How does a nanobody grip a surface where oily side chains sit among charged ones? This mostly helical site on the bacterial ribonuclease VapC mixes aromatic rings, leucines and a valine with glutamates and lysines, and any polar group a binder covers must give up some of its water.

The target sequence: MNKRILVDTSIWVEYFNRPESEYAQRLAEFLEMEAVCVTGIILAELLQGAKTDAEFELLRKNLKVLPLLKESEKTWEKVGKLSFELQRKGTVIPLTDCLIAVLAQENNCQVFTLHNHFTHVPQLEII

The starting nanobody: QVQLQESGGGVVGPGGSLRLACAFSGRTERLHDVAWFRQTPGEERDFVAAIVLINGDTSYGDFVEGRFTITRDNAKNTVNLQMNFLKPEDTADYYCAAPRVVAGRNNFKYWGQGTQVTVSS

The predicted pose of the binder on its target:
Amino acid sequence: MNKRILVDTSIWVEYFNRPESEYAQRLAEFLEMEAVCVTGIILAELLQGAKTDAEFELLRKNLKVLPLLKESEKTWEKVGKLSFELQRKGTVIPLTDCLIAVLAQENNCQVFTLHNHFTHVPQLEII
Amino acid sequence: QVQLQESGGGVVGPGGSLRLACAFSGRTERLHDVAWFRQTPGEERDFVAAIVLINGDTSYGDFVEGRFTITRDNAKNTVNLQMNFLKPEDTADYYCAAPRVVAGRNNFKYWGQGTQVTVSS
């Protein structure tokens, strides 16, 4: 069984703005394999970047066809715990990135990202 | 890997109609979107319309104002743009385009050669 890939906003921005870049080409390959999933927070971050109603609708309708990983009440408790434990070790990661990390853990996903701070999250496969 | 060919451009009077077609071929089984853009001399390309192939969802540029309809011909690998109530401002080269996979604003990779639409009195 091939693991699904949770792609964070940093990679999506490369894909849309620099489609010939190495990162964009890798994302395109993962999309062609139907391996990519999204989260609500990633969807929101991408949509808020749209500059016109037409851009917003184009992006929304394209991302709608990808599998969405959903939070539960337990997801939020794990996010709080992760952030708390990292802070005690001297690491501050945005709460939204903690959410992405926890959703990847819950769904056994690999994370595709430009951000190094995900390496601080235990038991997370980063590609 | 995807080839796109436009047809259906021409000259029409104001208020007239034209139907453009975009035939796509090659490795089309994973194609997510087909879109139409237009360009007038000295300006950047404007987004006209897009269709998500798997579910038929459509998007339109603001200037379309309900005058254009994008559809897929299920019997062919074509996407059509029905253009009604044409105005002189609609005069442009019209291009069909496709992203490699998921469409966004700046990631259209495959482009046709264009078809001219002229709206004149």
């Amino acid at each position: 069984m091939n693991k699904r890939i949770l792609v964070d906003t940093s990679i999506w921005v490369e894909y849309f703005n620099r489609p010939e870049s190495e990162y964009a080409q890798r994302l395109a390959e993962f999309l062609e394999m139907e391996a990519v999933c999204v989260t609500g927070i990633i969807l929101a971050e991408l949509l808020q970047g749209a500059k016109t109603d037409a851009e917003f609708e184009l992006l929304r309708k394209n991302l709608k066809v990808l599998p969405l990983l959903k939070e539960s009440e337990k997801t939020w408790e794990k996010v709080g715990k992760l952030s708390f434990e990292l802070q005690r070790k001297g690491t501050v990661i945005p709460l939204t990135d903690c959410l992405i990390a926890v959703l990847a853990q819950e769904n056994n996903c690999q994370v595709f990202t430009l951000h190094n701070h995900f390496t601080h999250v235990p038991q997370l496969e980063i590609i | 890997q995807v080839q796109l060919q436009e047809s259906g451009g021409g000259v029409v009077g104001p208020g007239g109609s034209l139907r453009l077609a975009c035939a796509f071929s090659g490795r089309t089984e994973r194609l997510h979107d087909v879109a139409w853009f237009r360009q007038t001399p000295g300006e950047e390309r404007d987004f006209v319309a897009a269709i998500v192939l798997i579910n038929g969802d459509t998007s339109y540029g603001d200037f379309v104002e309900g005058r254009f309809t994008i559809t897929r011909d299920n019997a062919k690998n074509t996407v059509n743009l029905q253009m009604n109530f044409l105005k002189p401002e609609d005069t442009a080269d019209y291009y069909c385009a496709a992203p490699r996979v998921v469409a966004g604003r700046n990631n259209f990779k495959y482009w046709g050669q264009g078809t001219q639409v002229t709206v004149s009195s």

All structures and binding outcomes here are computed, not measured. Numbering runs sequentially along each chain, without an antibody scheme. Each mutant is made from the best nanobody so far, the working design, and compared with it.

## Arg100 to Ile

The binder's Arg100, in CDR3, rests on the target's Ala28 and forms a salt bridge with its Glu32. Which binds more strongly, the Ile mutant or the working design?

The working design is predicted to be stronger. The mutant cannot be placed reliably on the target, perhaps because Ile has no charge to offer the glutamate.

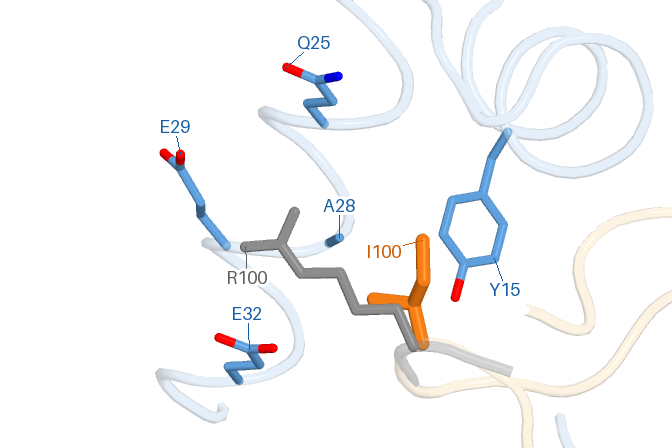
Arg100 to Ile, with the old side chain gray, the new one orange, and target residues including Ala28 and Glu32 blue. Only one of the repeated predictions is pictured each time, with dashes for its possible hydrogen bonds; the discussion ignores those that don't recur across predictions.

## Val52 to Ile, Val101 to Leu

Val52 in CDR2 lies against the target's Lys61, and Val101 in CDR3 against its Ala28, Leu31 and Glu32. What is the verdict on enlarging both?

Unfavourable, with far weaker predicted binding. No dependable pose emerges. Either site may lack room for another carbon, but the pair cannot tell us which.

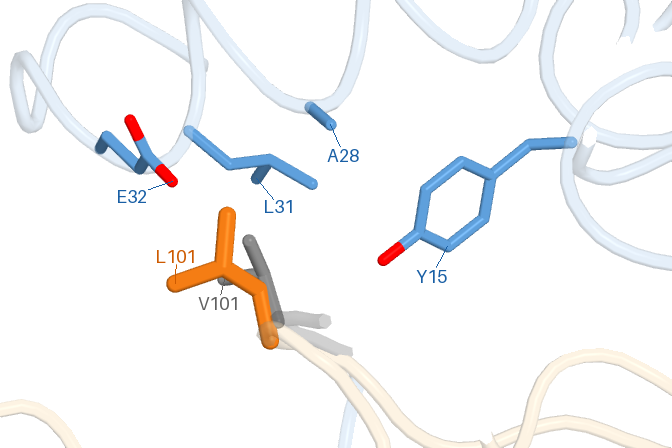
Val101 to Leu beside target Ala28, Leu31 and Glu32.

## Asn107 to Val

Asn107 in CDR3 touches the target's Phe16 and Pro19. Is binding preserved, improved or reduced with Val?

Greatly reduced, the prediction says. The new contacts are uncertain, but a branched hydrocarbon may be a poor substitute for a small, flat, polar amide.

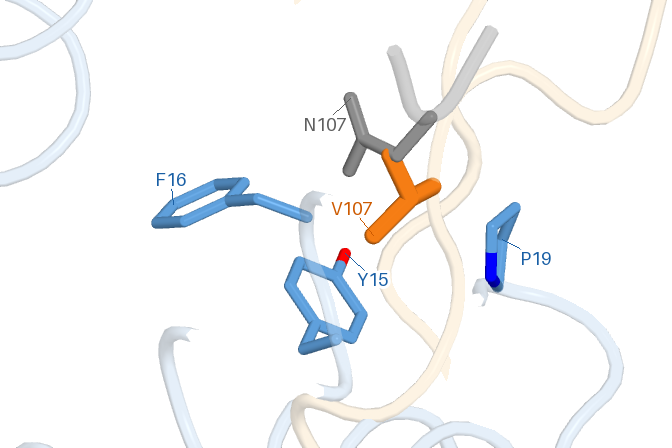
Asn107 to Val, laid onto the earlier design's pose, near target Tyr15, Phe16 and Pro19.

## Ala103 to Glu

The backbone of Ala103 in CDR3 hydrogen-bonds to the target's Asn62. Could Glu boost affinity?

No, it is expected to cut binding sharply. The mutant finds no convincing placement. A backbone this close to the target probably leaves little space for a long, charged side chain.

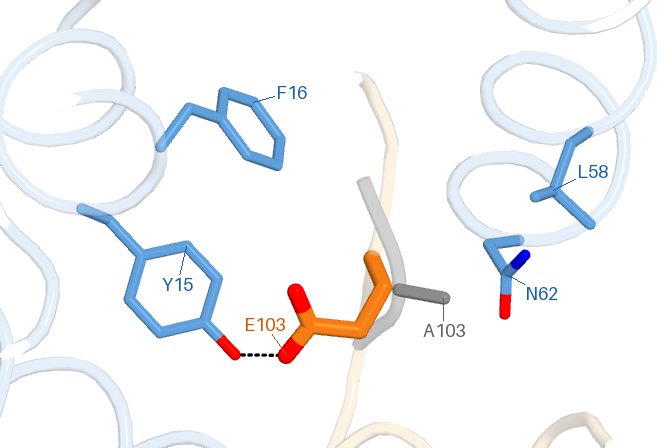
Ala103 to Glu near target Phe16, Leu58 and Asn62.

## Val102 to Trp

Val102 in CDR3 nestles among the target's Trp12, Tyr15, Phe16, Leu31 and Asn62, its backbone hydrogen-bonded to that tyrosine. Does binding rise with Trp?

No, computed binding falls steeply. The complex becomes uncertain, plausibly because an indole ring overfills a pocket that accommodates valine.

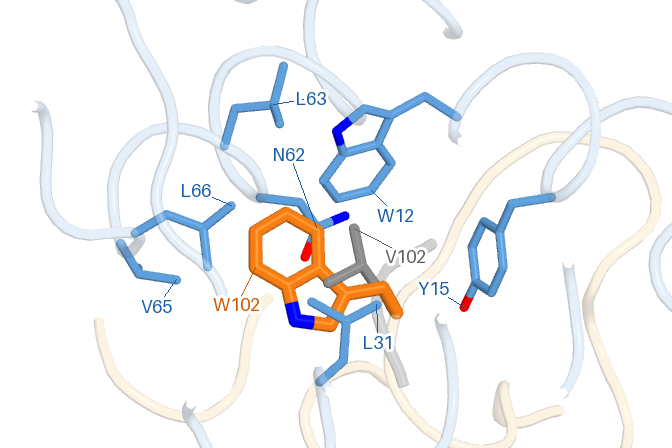
Val102 to Trp among target Trp12, Tyr15, Leu31 and Asn62.

## Val52 to Ile, Asn107 to Gln

The binder's Val52 meets target Lys61, and its Asn107 meets target Phe16 and Pro19. With a carbon added to each, which ranks higher, mutant or working design?

The working design, by a wide predicted margin. The mutant's contacts cannot be trusted, and this pair alone does not separate crowding by Ile from overreach by Gln.

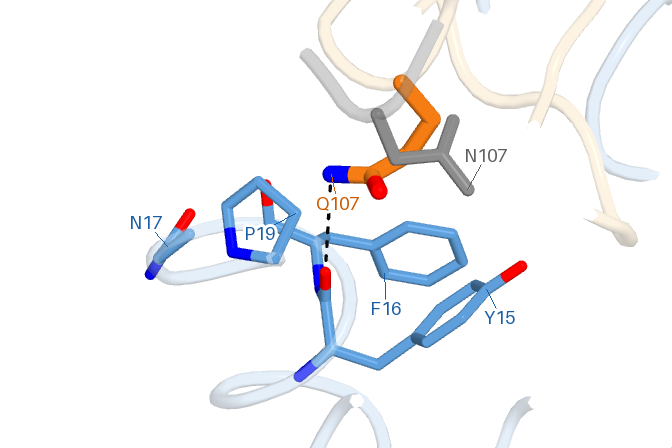
Asn107 to Gln near target Tyr15, Phe16, Asn17 and Pro19.

## Asn55 to Tyr, Val102 to Ile

Asn55 in CDR2 only grazes the target's Val65, while the binder's Val102 occupies the pocket by target Trp12 and Tyr15. How do these replacements fare together?

Poorly, with much weaker modelled binding. No clear pose results. The pocket may resist even Ile, or the new ring may disturb CDR2.

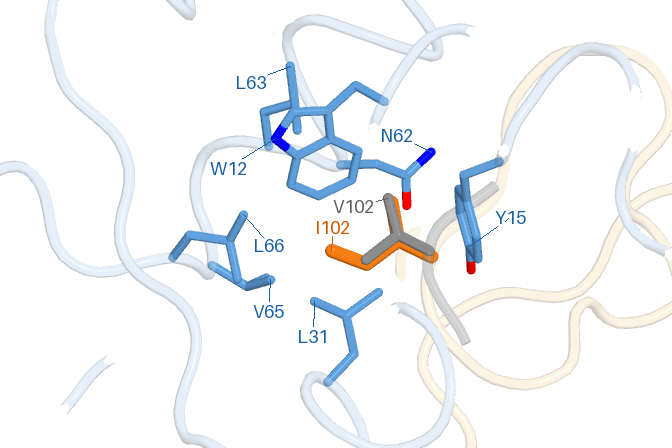
Val102 to Ile among target Trp12, Tyr15, Leu31 and Asn62.

## Val101 to Trp

The binder's Val101 sits on the target helix bearing Ala28, Leu31 and Glu32. Does Trp preserve, improve or reduce binding?

It reduces predicted binding severely. The arrangement is unresolved, but so large a ring could hold CDR3 away from the helix.

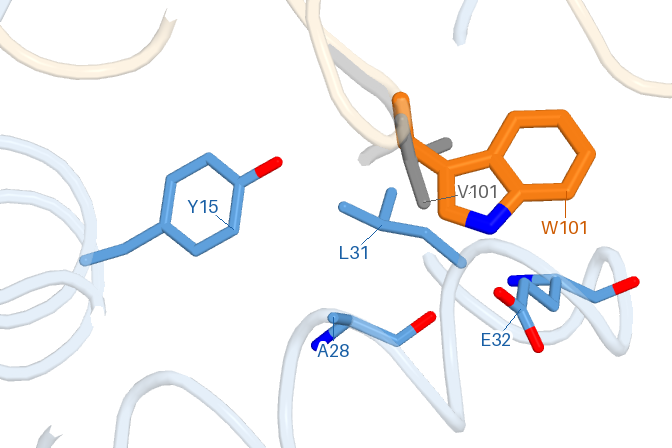
Val101 to Trp beside target Ala28, Leu31 and Glu32.

## Arg105 to Ile

Arg105 in CDR3 lies along the target's Glu55 and forms a salt bridge with it. Could Ile strengthen binding?

Yes, predicted binding improves, and this mutant becomes the working design. Ile still touches target Glu55, without the charge pairing, while the binder's Arg30 stops leaning on target Glu32. The salt bridge may have repaid too little of the cost of dehydrating and immobilizing arginine.

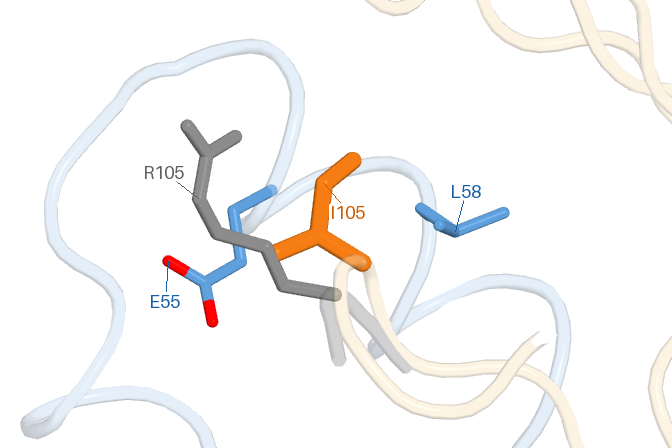
Arg105 to Ile beside target Glu55 and Leu58.

## Gly104 to Trp

Gly104 in CDR3 makes only glancing contact with the target's Phe16, Leu58 and Leu59. Does binding rise when it becomes Trp?

No, it falls in the prediction. Trp reaches target Phe16, Ala50 and Leu59, but the binder's Asn107 loses touch with target Pro19. The ring may win its contacts by displacing the loop.

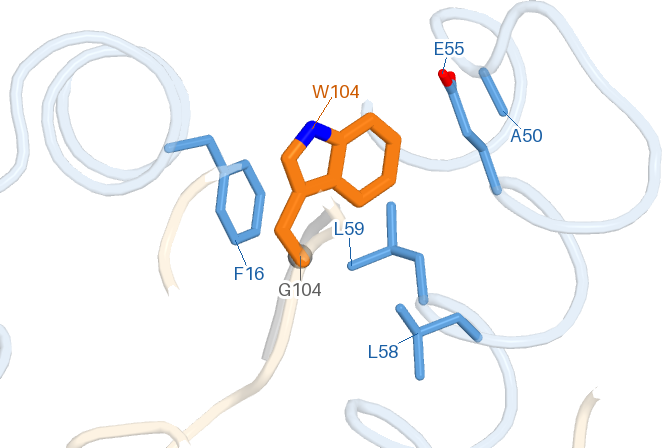
Gly104 to Trp near target Phe16, Ala50 and Leu59.

## Asn55 to Pro

The binder's Asn55 just brushes target Val65. Which holds the target better, the Pro mutant or the working design?

The working design is computed to bind far better. The mutant has no well-defined pose. With so little contact to lose, the likelier cause is proline's constraint on the CDR2 backbone.

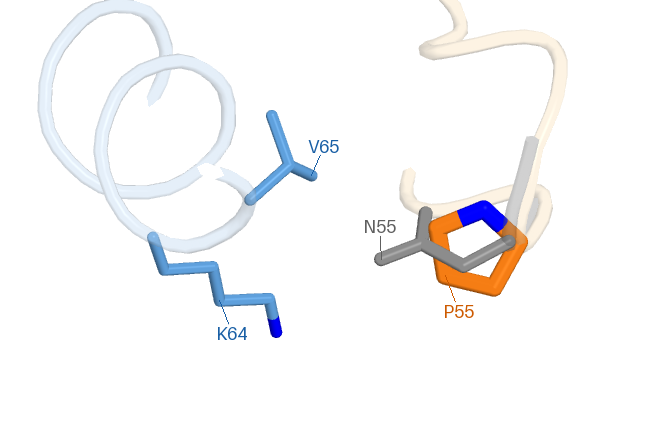
Asn55 to Pro near target Lys64 and Val65.

## Asp33 to Asn, Pro99 to Ser

Asp33 in CDR1 hydrogen-bonds to the target's Asn62, while Pro99 in CDR3 has no lasting target contact. Can this double mutant out-bind the working design?

Yes, it is predicted to, and both replacements are carried forward. Asn keeps the hydrogen bond, and Ser makes no steady contact. The binder's Val102 gains target Leu66, and its Asn106 touches target Pro19 and hydrogen-bonds to the backbone of target Phe16. Meanwhile binder Phe47 leaves target Ala54, and binder Arg100 and Val101 leave target Ala28.

Removing proline may let CDR3 resettle, and a neutral amide may be easier to bury, but neither replacement can claim the gain alone.

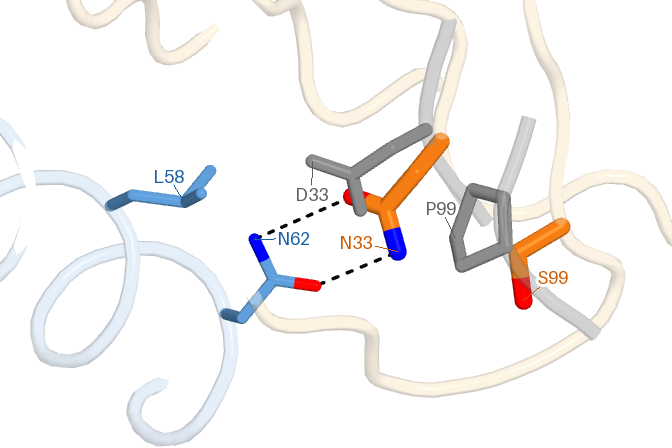
Asp33 to Asn and Pro99 to Ser, with target Leu58 and Asn62.

## Gly104 to Leu

The binder's Gly104 now skims target Phe16 and Leu58. What is the verdict on Leu?

Neutral: predicted binding is about the same, so Gly stays. Leu settles against target Phe16, Leu58 and Leu59. As with Trp, the added contact brings no gain, possibly because the loop pays to accommodate a side chain.

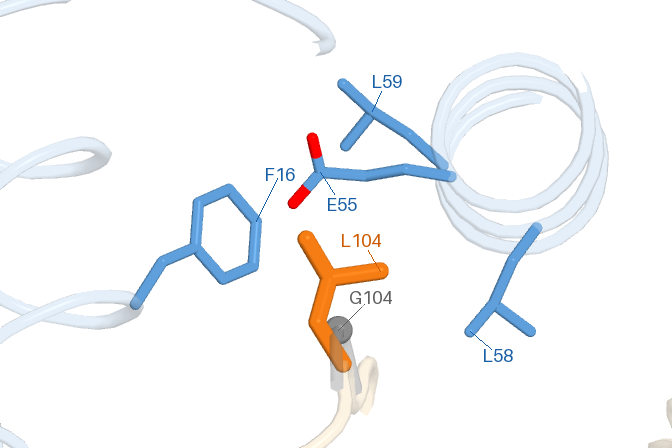
Gly104 to Leu near target Phe16, Leu58 and Leu59.

## Asn107 to Gln

The binder's Asn107 now touches target Tyr15 and Phe16 and hydrogen-bonds to the tyrosine's backbone. Is binding preserved, improved or reduced by Gln alone?

Reduced, according to the prediction. Gln keeps the same contacts, so they do not explain the loss. Its longer chain may cost more to hold still.

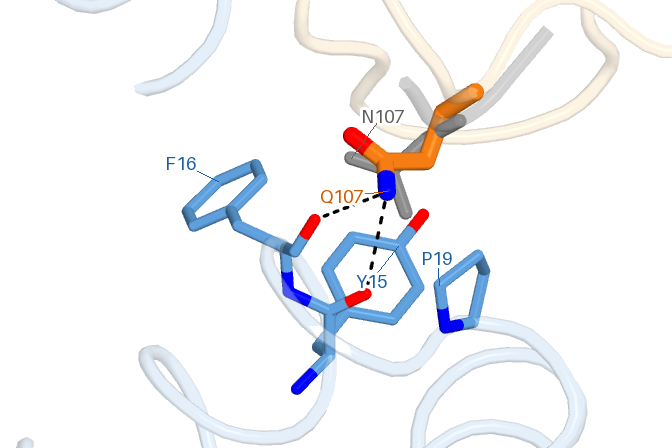
Asn107 to Gln beside target Tyr15, Phe16 and Pro19.

## Asn107 to Met

Could Met boost affinity in place of that same Asn, which sits against the target's aromatic Tyr15 and Phe16?

No, it is expected to weaken binding. Met touches both residues but drops the hydrogen bond, and the binder's Asn106 loses its hold on target Phe16 and Pro19. The amide appears to help position its neighbour.

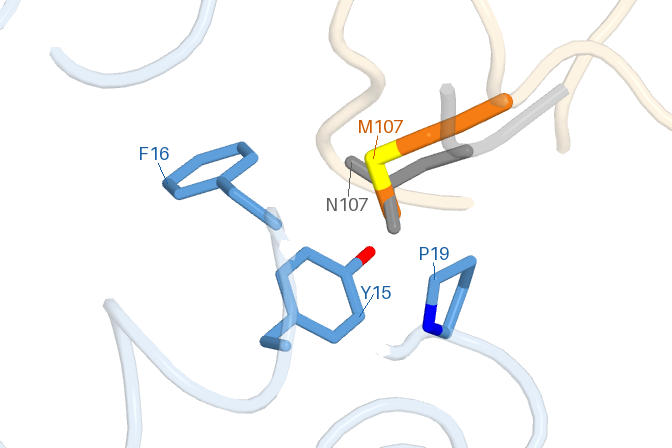
Asn107 to Met beside target Tyr15, Phe16 and Pro19.

## His32 to Leu

His32 in CDR1 has no consistent contact with the target. Does binding rise with Leu?

Yes, computed binding rises, and Leu joins the working design. It rests against target Val65, although the binder's Val102 loses contact with target Leu31. Covering the valine with another hydrocarbon probably supplies the gain.

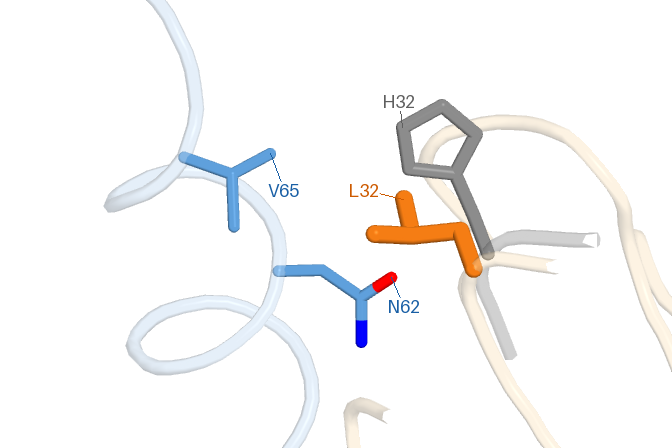
His32 to Leu near target Asn62 and Val65.

## Asn107 to Gly

The binder's Asn107 still touches target Tyr15 and bonds to its backbone. Which binds more strongly, the Gly mutant or the working design?

The prediction favours the working design. Gly makes no steady contact, and the binder's Asn106 again lets go of target Phe16 and Pro19, suggesting that the amide braces this stretch of loop.

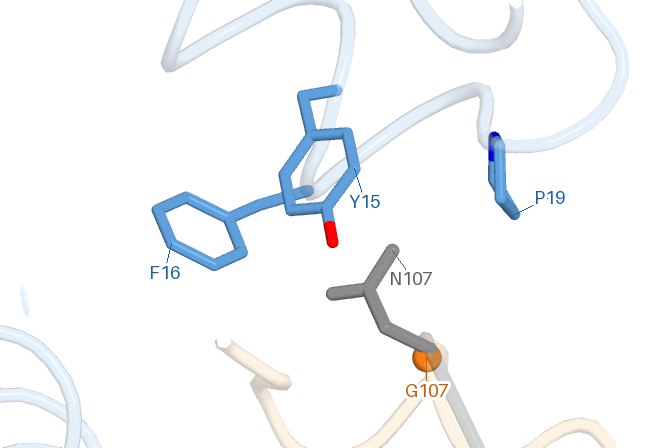
Asn107 to Gly near target Tyr15, Phe16 and Pro19.

## Leu32 to Val, Asn33 to Tyr

In CDR1, Leu32 covers target Val65 and Asn33 hydrogen-bonds to target Asn62. Can a mutant with Val and Tyr here out-bind the working design?

No, its predicted binding falls far short. Val has no stable contact, while Tyr touches target Asn62 and Val65 and bonds to the asparagine's backbone. The binder's Ile54, Val102 and Ile105 lose target Val65, Trp12 and Leu58, respectively. Val may be too short or Tyr may wedge the surfaces apart, and their effects cannot be separated.

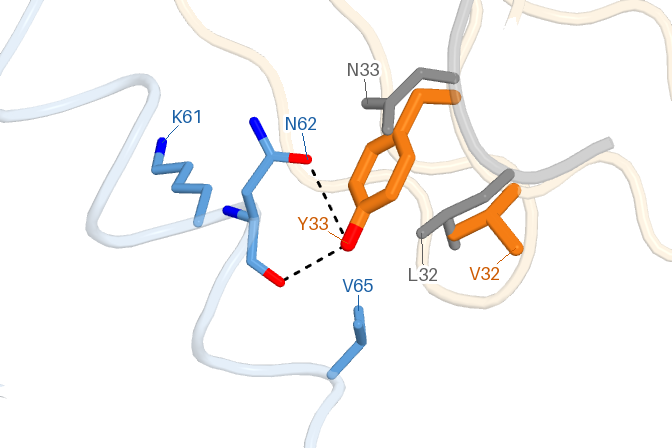
Leu32 to Val and Asn33 to Tyr, with target Lys61, Asn62 and Val65.

## What does this target want?

The best design carries His32 to Leu, Asp33 to Asn, Pro99 to Ser and Arg105 to Ile. Its interface is confidently modelled, and it is predicted to bind far better than the starting nanobody.

Its sequence: QVQLQESGGGVVGPGGSLRLACAFSGRTERLLNVAWFRQTPGEERDFVAAIVLINGDTSYGDFVEGRFTITRDNAKNTVNLQMNFLKPEDTADYYCAASRVVAGINNFKYWGQGTQVTVSS

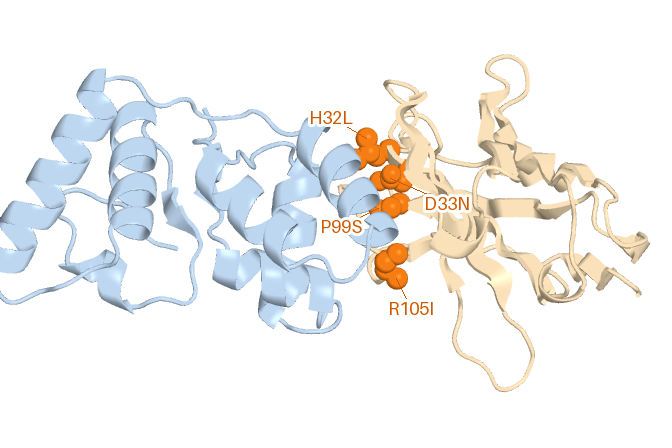
The final complex, with the target pale blue, the binder pale orange, and side chains that differ from the start as orange spheres.

The predictions favour modestly sized aliphatic side chains on the binder: Val101 against target Leu31, Val102 by target Trp12 and Leu66, Ile105 on target Leu58, and Leu32 joining Ile54 on target Val65.

They also favour well-placed polar groups. The binder's Asn33, gained together with Ser99, and its Ala103 backbone bond to target Asn62, while its Asn106 and Asn107 engage the target backbone at Phe16 and Tyr15. Asn outperforms every alternative tried at position 107. Charge is worth judging site by site, since Arg is preferred to Ile at binder position 100, opposite target Glu32, but the reverse holds at 105.

The predictions discourage Trp at binder positions 101, 102 and 104, Glu at 103, and Pro at 55. On this surface, extra contact seems to help only when the loops can comfortably accommodate it.